# Side-chain swaps in a minibinder against a Thermoclostridium stercorarium histidine kinase

The target is a histidine kinase from Thermoclostridium stercorarium, possibly a single domain of it.

Target sequence: MSSQSRLIQQKQSEQAYKRLMTSLSHDVKTPLASLVGYLEAVESKMVTGAEKEEYIRVAMEKAHHLKDFVTALFEWVKLDAGEQYFSF

Starting minibinder: MSAVEEAKRIFREAKASARRAARRAGGGSKREKHRAPREQVQTFVEALDDVLELLDDGDDDGDDDDIVELLTLIVDIALEILSLIVALV

Predicted complex (target, then binder):
Amino acid sequence: MSSQSRLIQQKQSEQAYKRLMTSLSHDVKTPLASLVGYLEAVESKMVTGAEKEEYIRVAMEKAHHLKDFVTALFEWVKLDAGEQYFSF
Amino acid sequence: MSAVEEAKRIFREAKASARRAARRAGGGSKREKHRAPREQVQTFVEALDDVLELLDDGDDDGDDDDIVELLTLIVDIALEILSLIVALV
């Protein structure tokens, strides 16, 4: 059992995970769960050789998509919390 | 210093910076309280960018195990960002 899988599960504790999913759309859940799934498969040695390298390549792509999503969400939150915009 | 060790340093420093921002908010005005969560998210977004850059550089010469560790750190940083964004909403 890999420490990385356990750490991810610990940080996604059921309470924190439920709050994140309640406040965010399914659009966050799918790329995050997909990325974690690829990493868990590699860490548990379910895949090896060329299949392992393909999984790592896919996980790298999903990490970039995850970064794009969280930065876009942050930009949206900055606009919604626009105290600068309303100045008063 | 390996890419993994550098990424771990980046994340540790981002956490320390976020704690400093939170302490400023705890003693501050309403304006300062709204600014601190944004600063915390920005700190982790910058850390995420830095670690992704290390991942991209390491792909050419990196060990598969090191790449997996970098990806795990990226997930950890993204979870911090998401947790802070939820707190803002």

All structures and binding outcomes described here are computed predictions, not experimental measurements.

## 1. V41N

The first candidate changes binder V41, which rests against target F74 from helix 2. Relative to the starting design, the swap is predicted to be very harmful. No reliable bound pose emerges, perhaps because a polar amide beside the aromatic ring gives up water without gaining a hydrogen-bond partner. The starting design remains the running best.

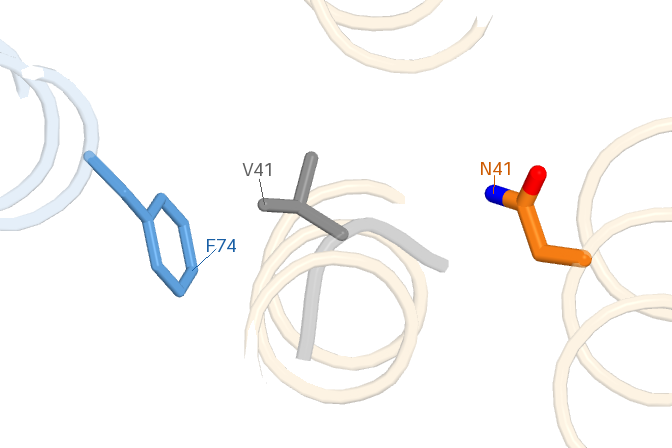
V41N laid onto the earlier design's pose beside target F74, with the old side chain gray, the new one orange and target residues blue. Each close-up shows one of several predicted models, with close polar atoms joined by dashes; the text follows the consensus of the predictions, so the two can differ.

## 2. L48T/L55Q/L71N/V75L

In binder helix 2, L48 touches target K67 and L55 touches target M60. In helix 3, L71 meets target L39, A59 and M60, and V75 meets target L35. Together the swaps are predicted to be severely harmful and are dropped. The binder cannot be placed with confidence. Turning three leucines polar plausibly weakens the hydrophobic face, though no single swap can be blamed.

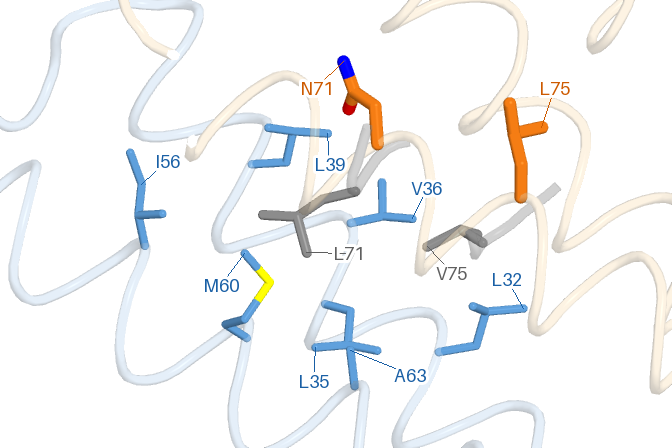
L71N and V75L near target L32, L35, V36, L39 and M60.

## 3. D59V/L88M

Binder D59, in helix 2, has no consistent target contact, while L88, late in helix 3, lies against target V77. The pair is predicted to be helpful and enters the running best. V59 now reaches target M60, and M88 spans target F74 and V77. Either added nonpolar contact could account for the gain.

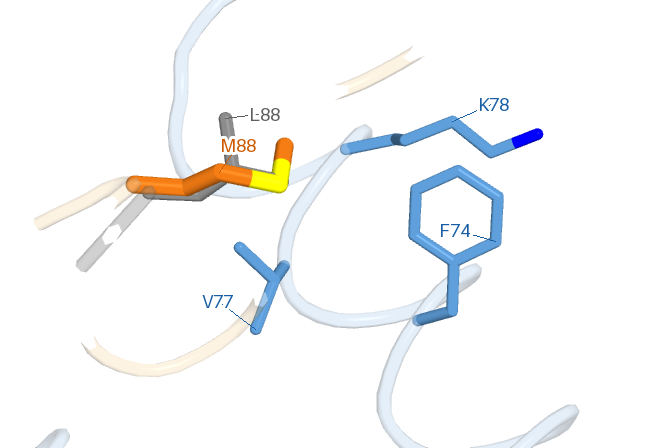
L88M with target F74, V77 and K78.

## 4. R38I/L52A/L55F/L71I

Binder R38 leans on target F74 and forms a salt bridge with target E83. Binder L52 contacts target A63, H64 and K67, L55 contacts target M60, and L71 contacts target L39, A59 and M60. This candidate is predicted to be strongly harmful and is set aside. Without a dependable pose, there are no new contacts to explain why, although reshaping three leucines at once may spoil the fit.

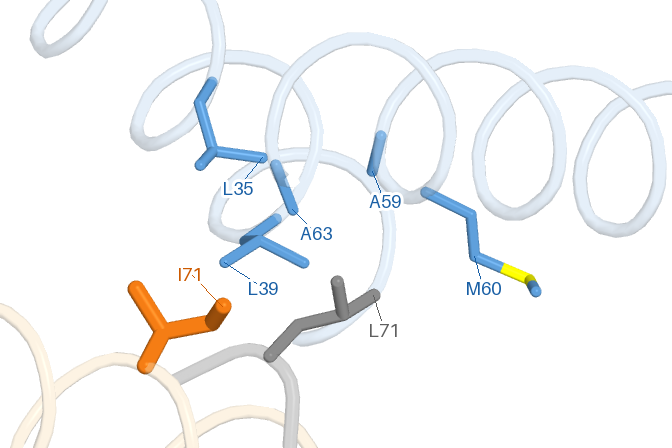
L71I laid onto the earlier design's pose, with target L35, L39, A59, M60 and A63.

## 5. V75M

Binder V75 sits against target L32, L35 and V36. On its own, methionine here is predicted to be very harmful, so valine stays. The model finds no convincing bound arrangement. Both residues are hydrophobic, which points to size or shape: the longer side chain probably does not fit between the helices.

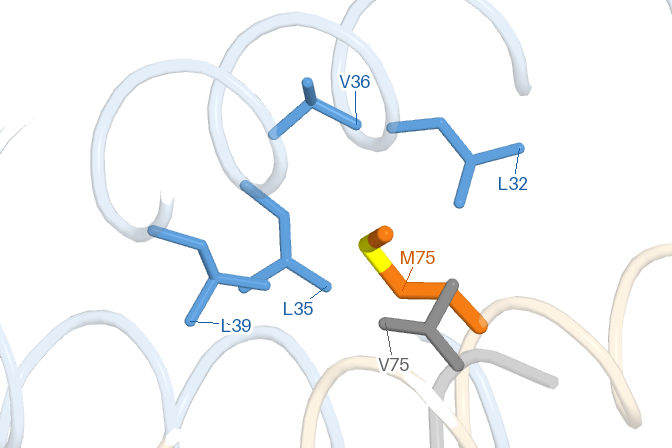
V75M with target L32, L35, V36 and L39.

## 6. R38L

This swap removes the binder arginine that touches target F74 and pairs with target E83. It is predicted to be helpful, and L38 joins the running best. The leucine only grazes target F74, V77, K78 and F86, so its contacts hardly explain the gain. An exposed salt bridge may be worth little, and removing a positive charge near target K78 may help.

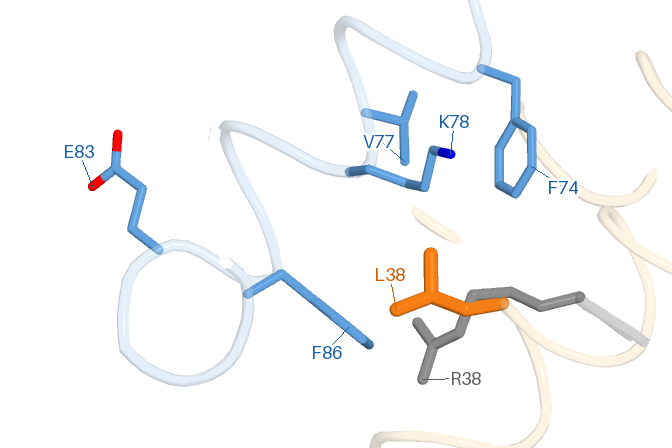
R38L with target F74, V77, K78, E83 and F86.

## 7. H34R/V45L/A78F/V86Q

Binder V45 touches target F74, and binder A78 touches target L66. Binder H34 and V86 make no lasting target contact at this stage. The combination is predicted to be helpful, and all four swaps are carried forward.

F78 spreads across target L32, A63, L66, K67 and V70, apparently filling space that alanine leaves open. Binder R34 hydrogen-bonds to the backbone of target A81, L45 stays on target F74, and Q86 brushes target S25 and K29. The ring makes the most visible addition, but its share of the gain is not isolated.

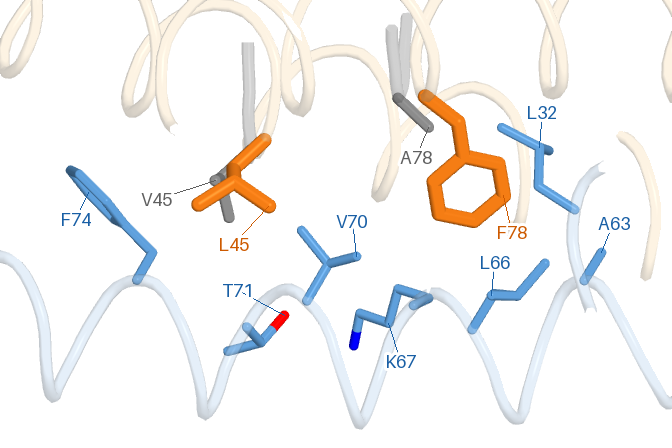
A78F and V45L with target L32, A63, L66, K67, V70 and F74.

## 8. L52F/L71V

Binder L52 lies along target H64 and K67, while L71 covers target L39, A59 and M60. These swaps are predicted to be harmful and are not kept. F52 adds target A63, but V71 retains only target L39, and a salt bridge between binder D64 and target K52 disappears. Valine's shorter reach is a plausible cause, though the ring at 52 may contribute.

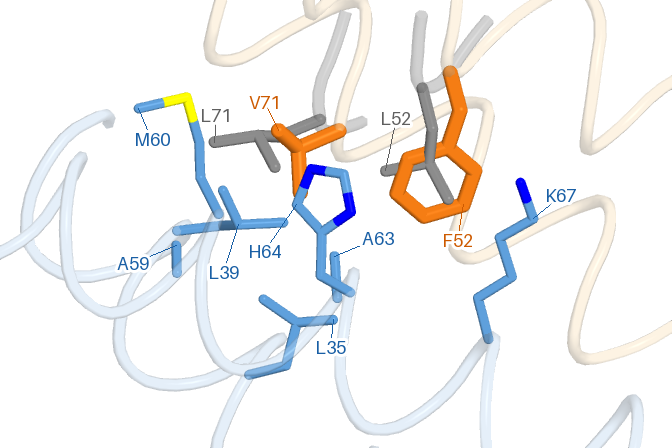
L71V and L52F with target L39, A59, M60, A63, H64 and K67.

## 9. Q42E/L45F

In helix 2, binder Q42 skims target F74 and K78, and L45 rests on target F74. The pair is predicted to be harmless but no improvement, leaving the running best unchanged. E42 settles against target F74, and F45 extends over target V70, T71 and F74. Broader contact evidently need not improve the prediction.

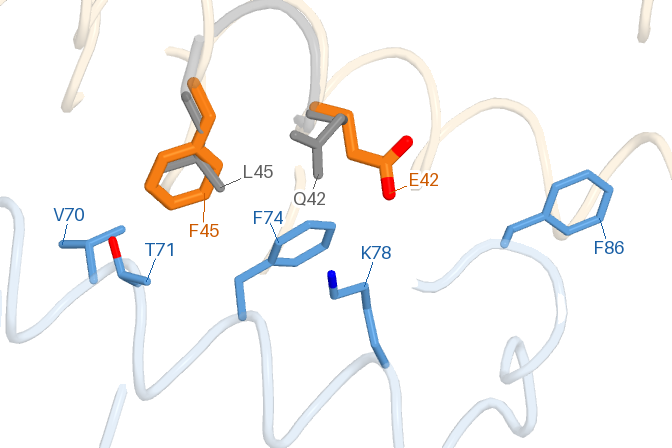
L45F and Q42E with target V70, T71, F74 and K78.

## 10. Q42E

Here the only change is to binder Q42, with its light touch on target F74 and K78. Glutamate is predicted to be harmless, with no clear gain, and is not adopted. It lies against target F74 but forms no salt bridge with target K78, which may be why the charge adds nothing.

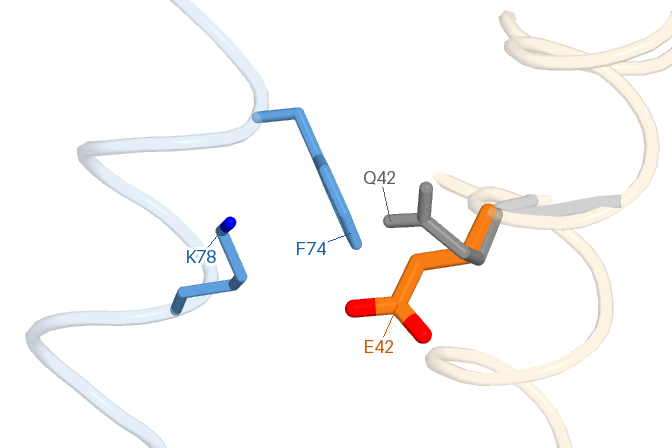
Q42E with target F74 and K78.

## 11. L45F

Binder L45, the leucine on target F74, is now swapped alone. The predicted effect is neutral, and leucine is retained. F45 again covers target V70, T71 and F74, while binder L82 picks up target V70. The site seems roomy enough for a ring without rewarding one.

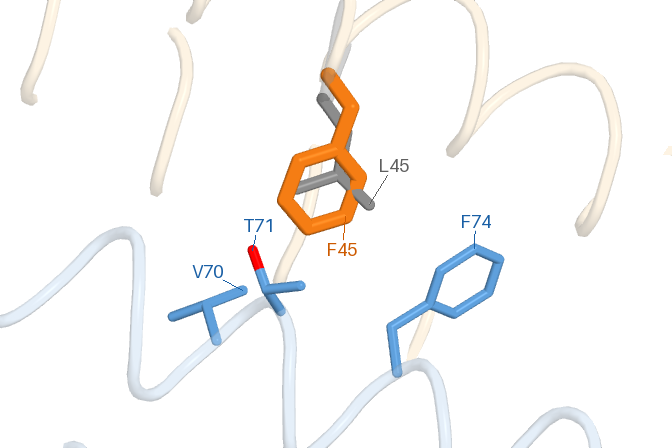
L45F with target V70, T71 and F74.

## 12. L71A

This candidate shortens binder L71, which bridges target L39, A59 and M60. The single swap is predicted to be highly harmful and is discarded. A71 reaches only target L39, and nearby binder V68 loses target E43 and I56 while gaining target V42. Leucine thus appears to be an anchor linking two target helices, and alanine probably leaves a cavity.

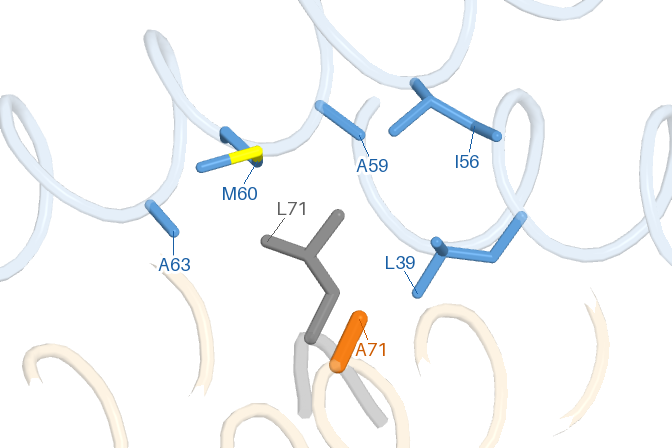
L71A with target L39, I56, A59, M60 and A63.

## 13. R34N/L71R

Binder R34 hydrogen-bonds to the backbone of target A81, and L71 occupies the patch formed by target L39, A59 and M60. Changing both is predicted to be very harmful, so neither swap is kept.

The pose shifts, N34 has no stable partner, and binder D64 leaves target K52 and I56. R71 runs along target V36, L39 and E40 and makes a salt bridge with target E43. The charge seems to draw this side chain out of the hydrophobic patch, although the lost bond at 34 may also matter.

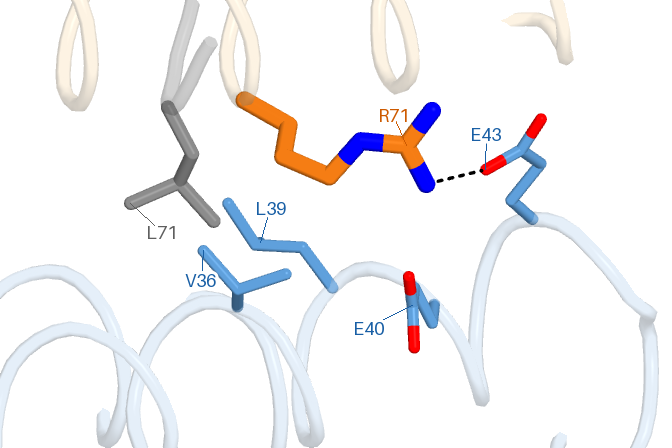
L71R with target V36, L39, E40 and E43, the old binder laid onto the new pose.

## 14. L45A/V75A

Binder L45 contacts target F74, and V75 contacts target L32, L35 and V36. Trimming both is predicted to be harmful, and the running best stands. A45 still touches target F74, but A75 keeps only target L35, and neighboring binder F78 trades target A63 for target V28 and F69. Looser hydrophobic packing at either site is the likely cost.

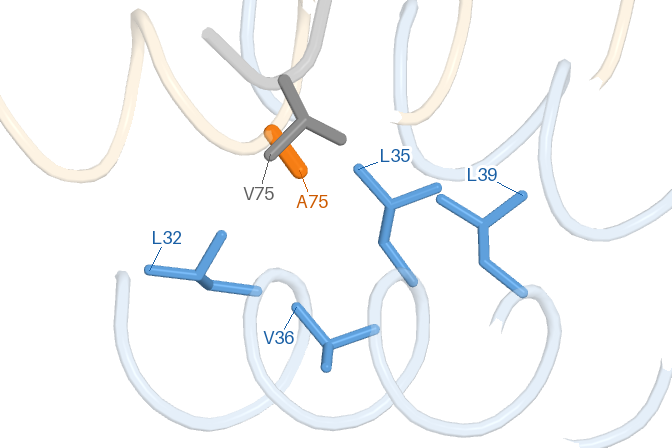
V75A with target L32, L35, V36 and L39.

## 15. V41G/V89A

Binder V41 sits on target F74, and the terminal V89 on target M21. The two swaps are predicted to be helpful and become part of the running best.

G41 scarcely touches target F74, while A89 keeps target M21. Binder L38 now packs against target V77 and K78, and L45 gains target V70 as binder F78 loses it. Less bulk at 41 may let helix 2 settle closer, without the polar group that asparagine brings. The contribution of A89 cannot be separated.

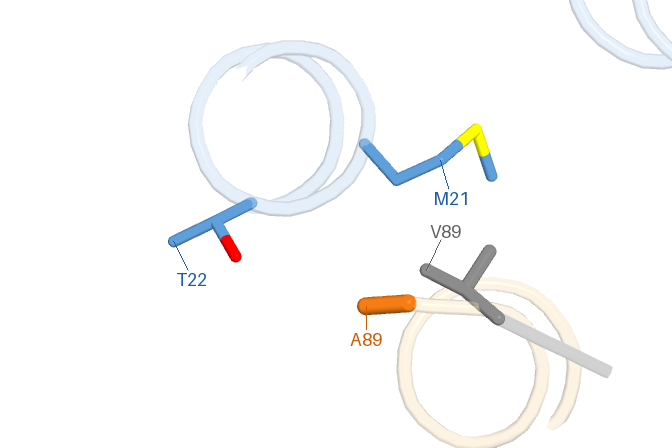
V89A with target M21 and T22.

## 16. L52M/L55I/L71I/I74L

Binder L52 meets target H64 and K67, L55 meets target M60, L71 meets target L39, A59 and M60, and I74 just reaches target A63. Though chemically conservative, the set is predicted to be severely harmful and is rejected.

M52 adds target A63, I55 and L74 keep their partners, and I71 exchanges target A59 for target L35. Binder L38, L45 and V59 lose target V77, V70 and M60, respectively. Altered branching may unseat the helices, consistent with the other candidates lacking L71, but the swaps are not separated.

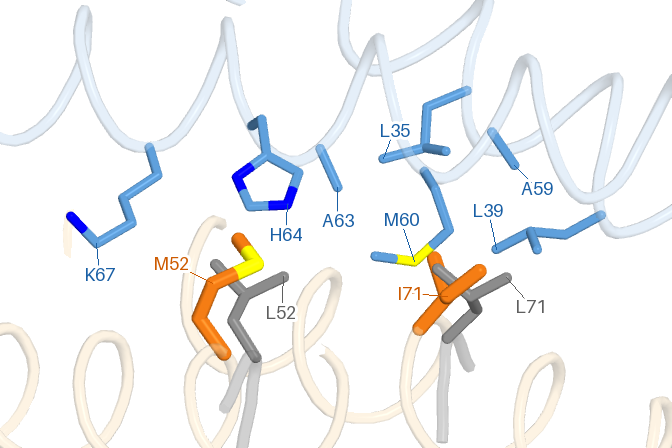
L71I and L52M with target L35, L39, A59, M60, H64 and K67.

## 17. R31P/Q86H

Binder R31, in helix 2, lies against target Y85, and Q86, in helix 3, lightly contacts target S25 and K29. This candidate is predicted to be harmless, about level with the running best, and is not taken up. P31 has no regular target contact, whereas H86 hydrogen-bonds to target S25 and K29. The changes may cancel, or both positions may matter little.

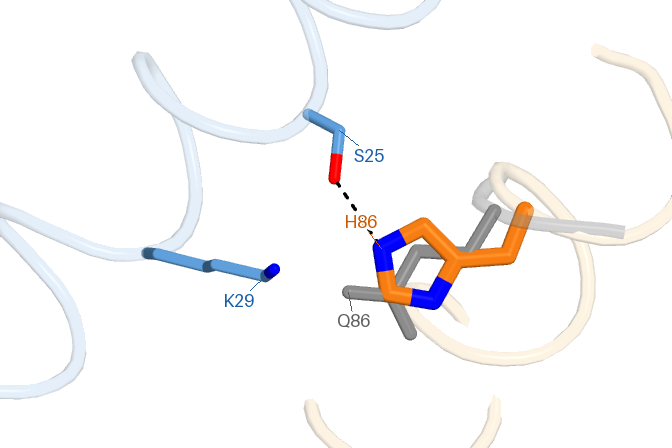
Q86H with target S25 and K29.

## 18. R35N/V59T

In helix 2, binder R35 has no persistent target partner, and V59 touches target M60. No appreciable change is predicted, and the swaps are left out. N35 grazes target A81, while T59 preserves the contact with target M60, probably because threonine is so close to valine in shape.

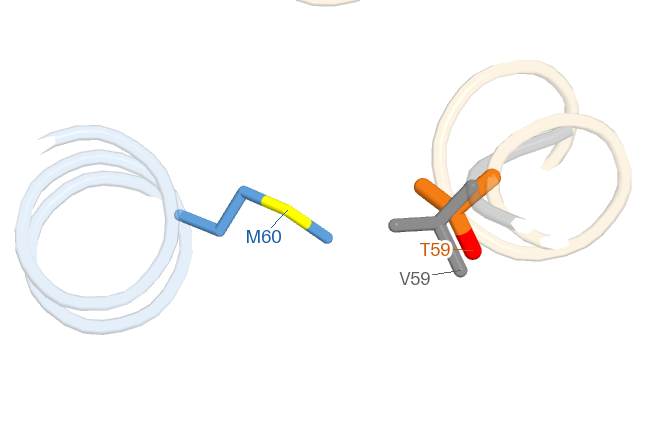
V59T with target M60.

## 19. Q86H/M88Y

Binder Q86 brushes target S25 and K29, and M88 nestles against target M21 and F74. The swaps are predicted to be harmful and are dropped. This time H86 holds no steady contact, Y88 moves to target V77 and A81, and binder L45 loses target V70 and T71. Since Q86H is tolerated in candidate 17, the rigid tyrosine is the likelier cause, though it is never tried alone.

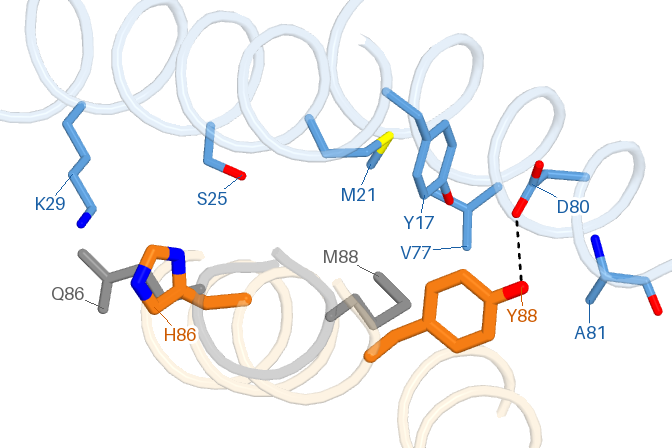
M88Y and Q86H with target M21, S25, K29, V77 and A81.

## Final design and target preferences

The overall best is candidate 15, which carries H34R/R38L/V41G/V45L/D59V/A78F/V86Q/L88M/V89A. It has a confidently modelled interface and is predicted to bind far better than the starting design.

Final minibinder: MSAVEEAKRIFREAKASARRAARRAGGGSKREKRRAPLEQGQTFLEALDDVLELLDDGVDDGDDDDIVELLTLIVDIFLEILSLIQAMA

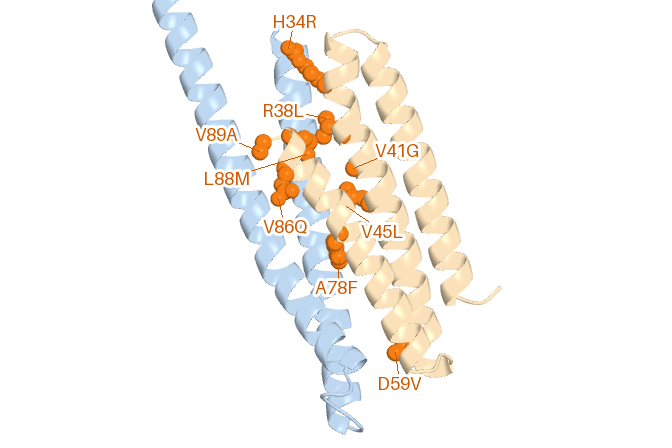
The final complex, with the target pale blue, the binder pale orange and side chains that differ from the start as orange spheres.

The predictions favor a closely fitted hydrophobic face on binder helices 2 and 3. The clearest preferences are leucine at binder 71, against target L39, A59 and M60, and valine at binder 75, against target L32, L35 and V36. Every candidate altering either fares worse, although only L71A and V75M are tested singly. Binder F78 fills the adjoining space, and I81, L82, I85 and M88 continue the strip toward target F74 and M21.

Around target F74, the favored binder has leucine at 38, leucine or phenylalanine at 45, and very little bulk at 41, though glycine is tested only alongside V89A. Binder L48, L52 and L55 line target K67, H64 and M60, and are changed only in combinations that fare worse. Polar contacts flank this core, joining binder D49, D56, D64 and T72 to target K67, H64, K52 and E43, respectively; their value is untested.

The predictions argue against asparagine at binder 41, shrinking or lengthening the anchors at 71 and 75, polar groups in the hydrophobic core, and probably tyrosine at 88. Binder positions 31, 35, 42, 59 and 86 appear more forgiving, and extra contacts there do not by themselves improve predicted binding.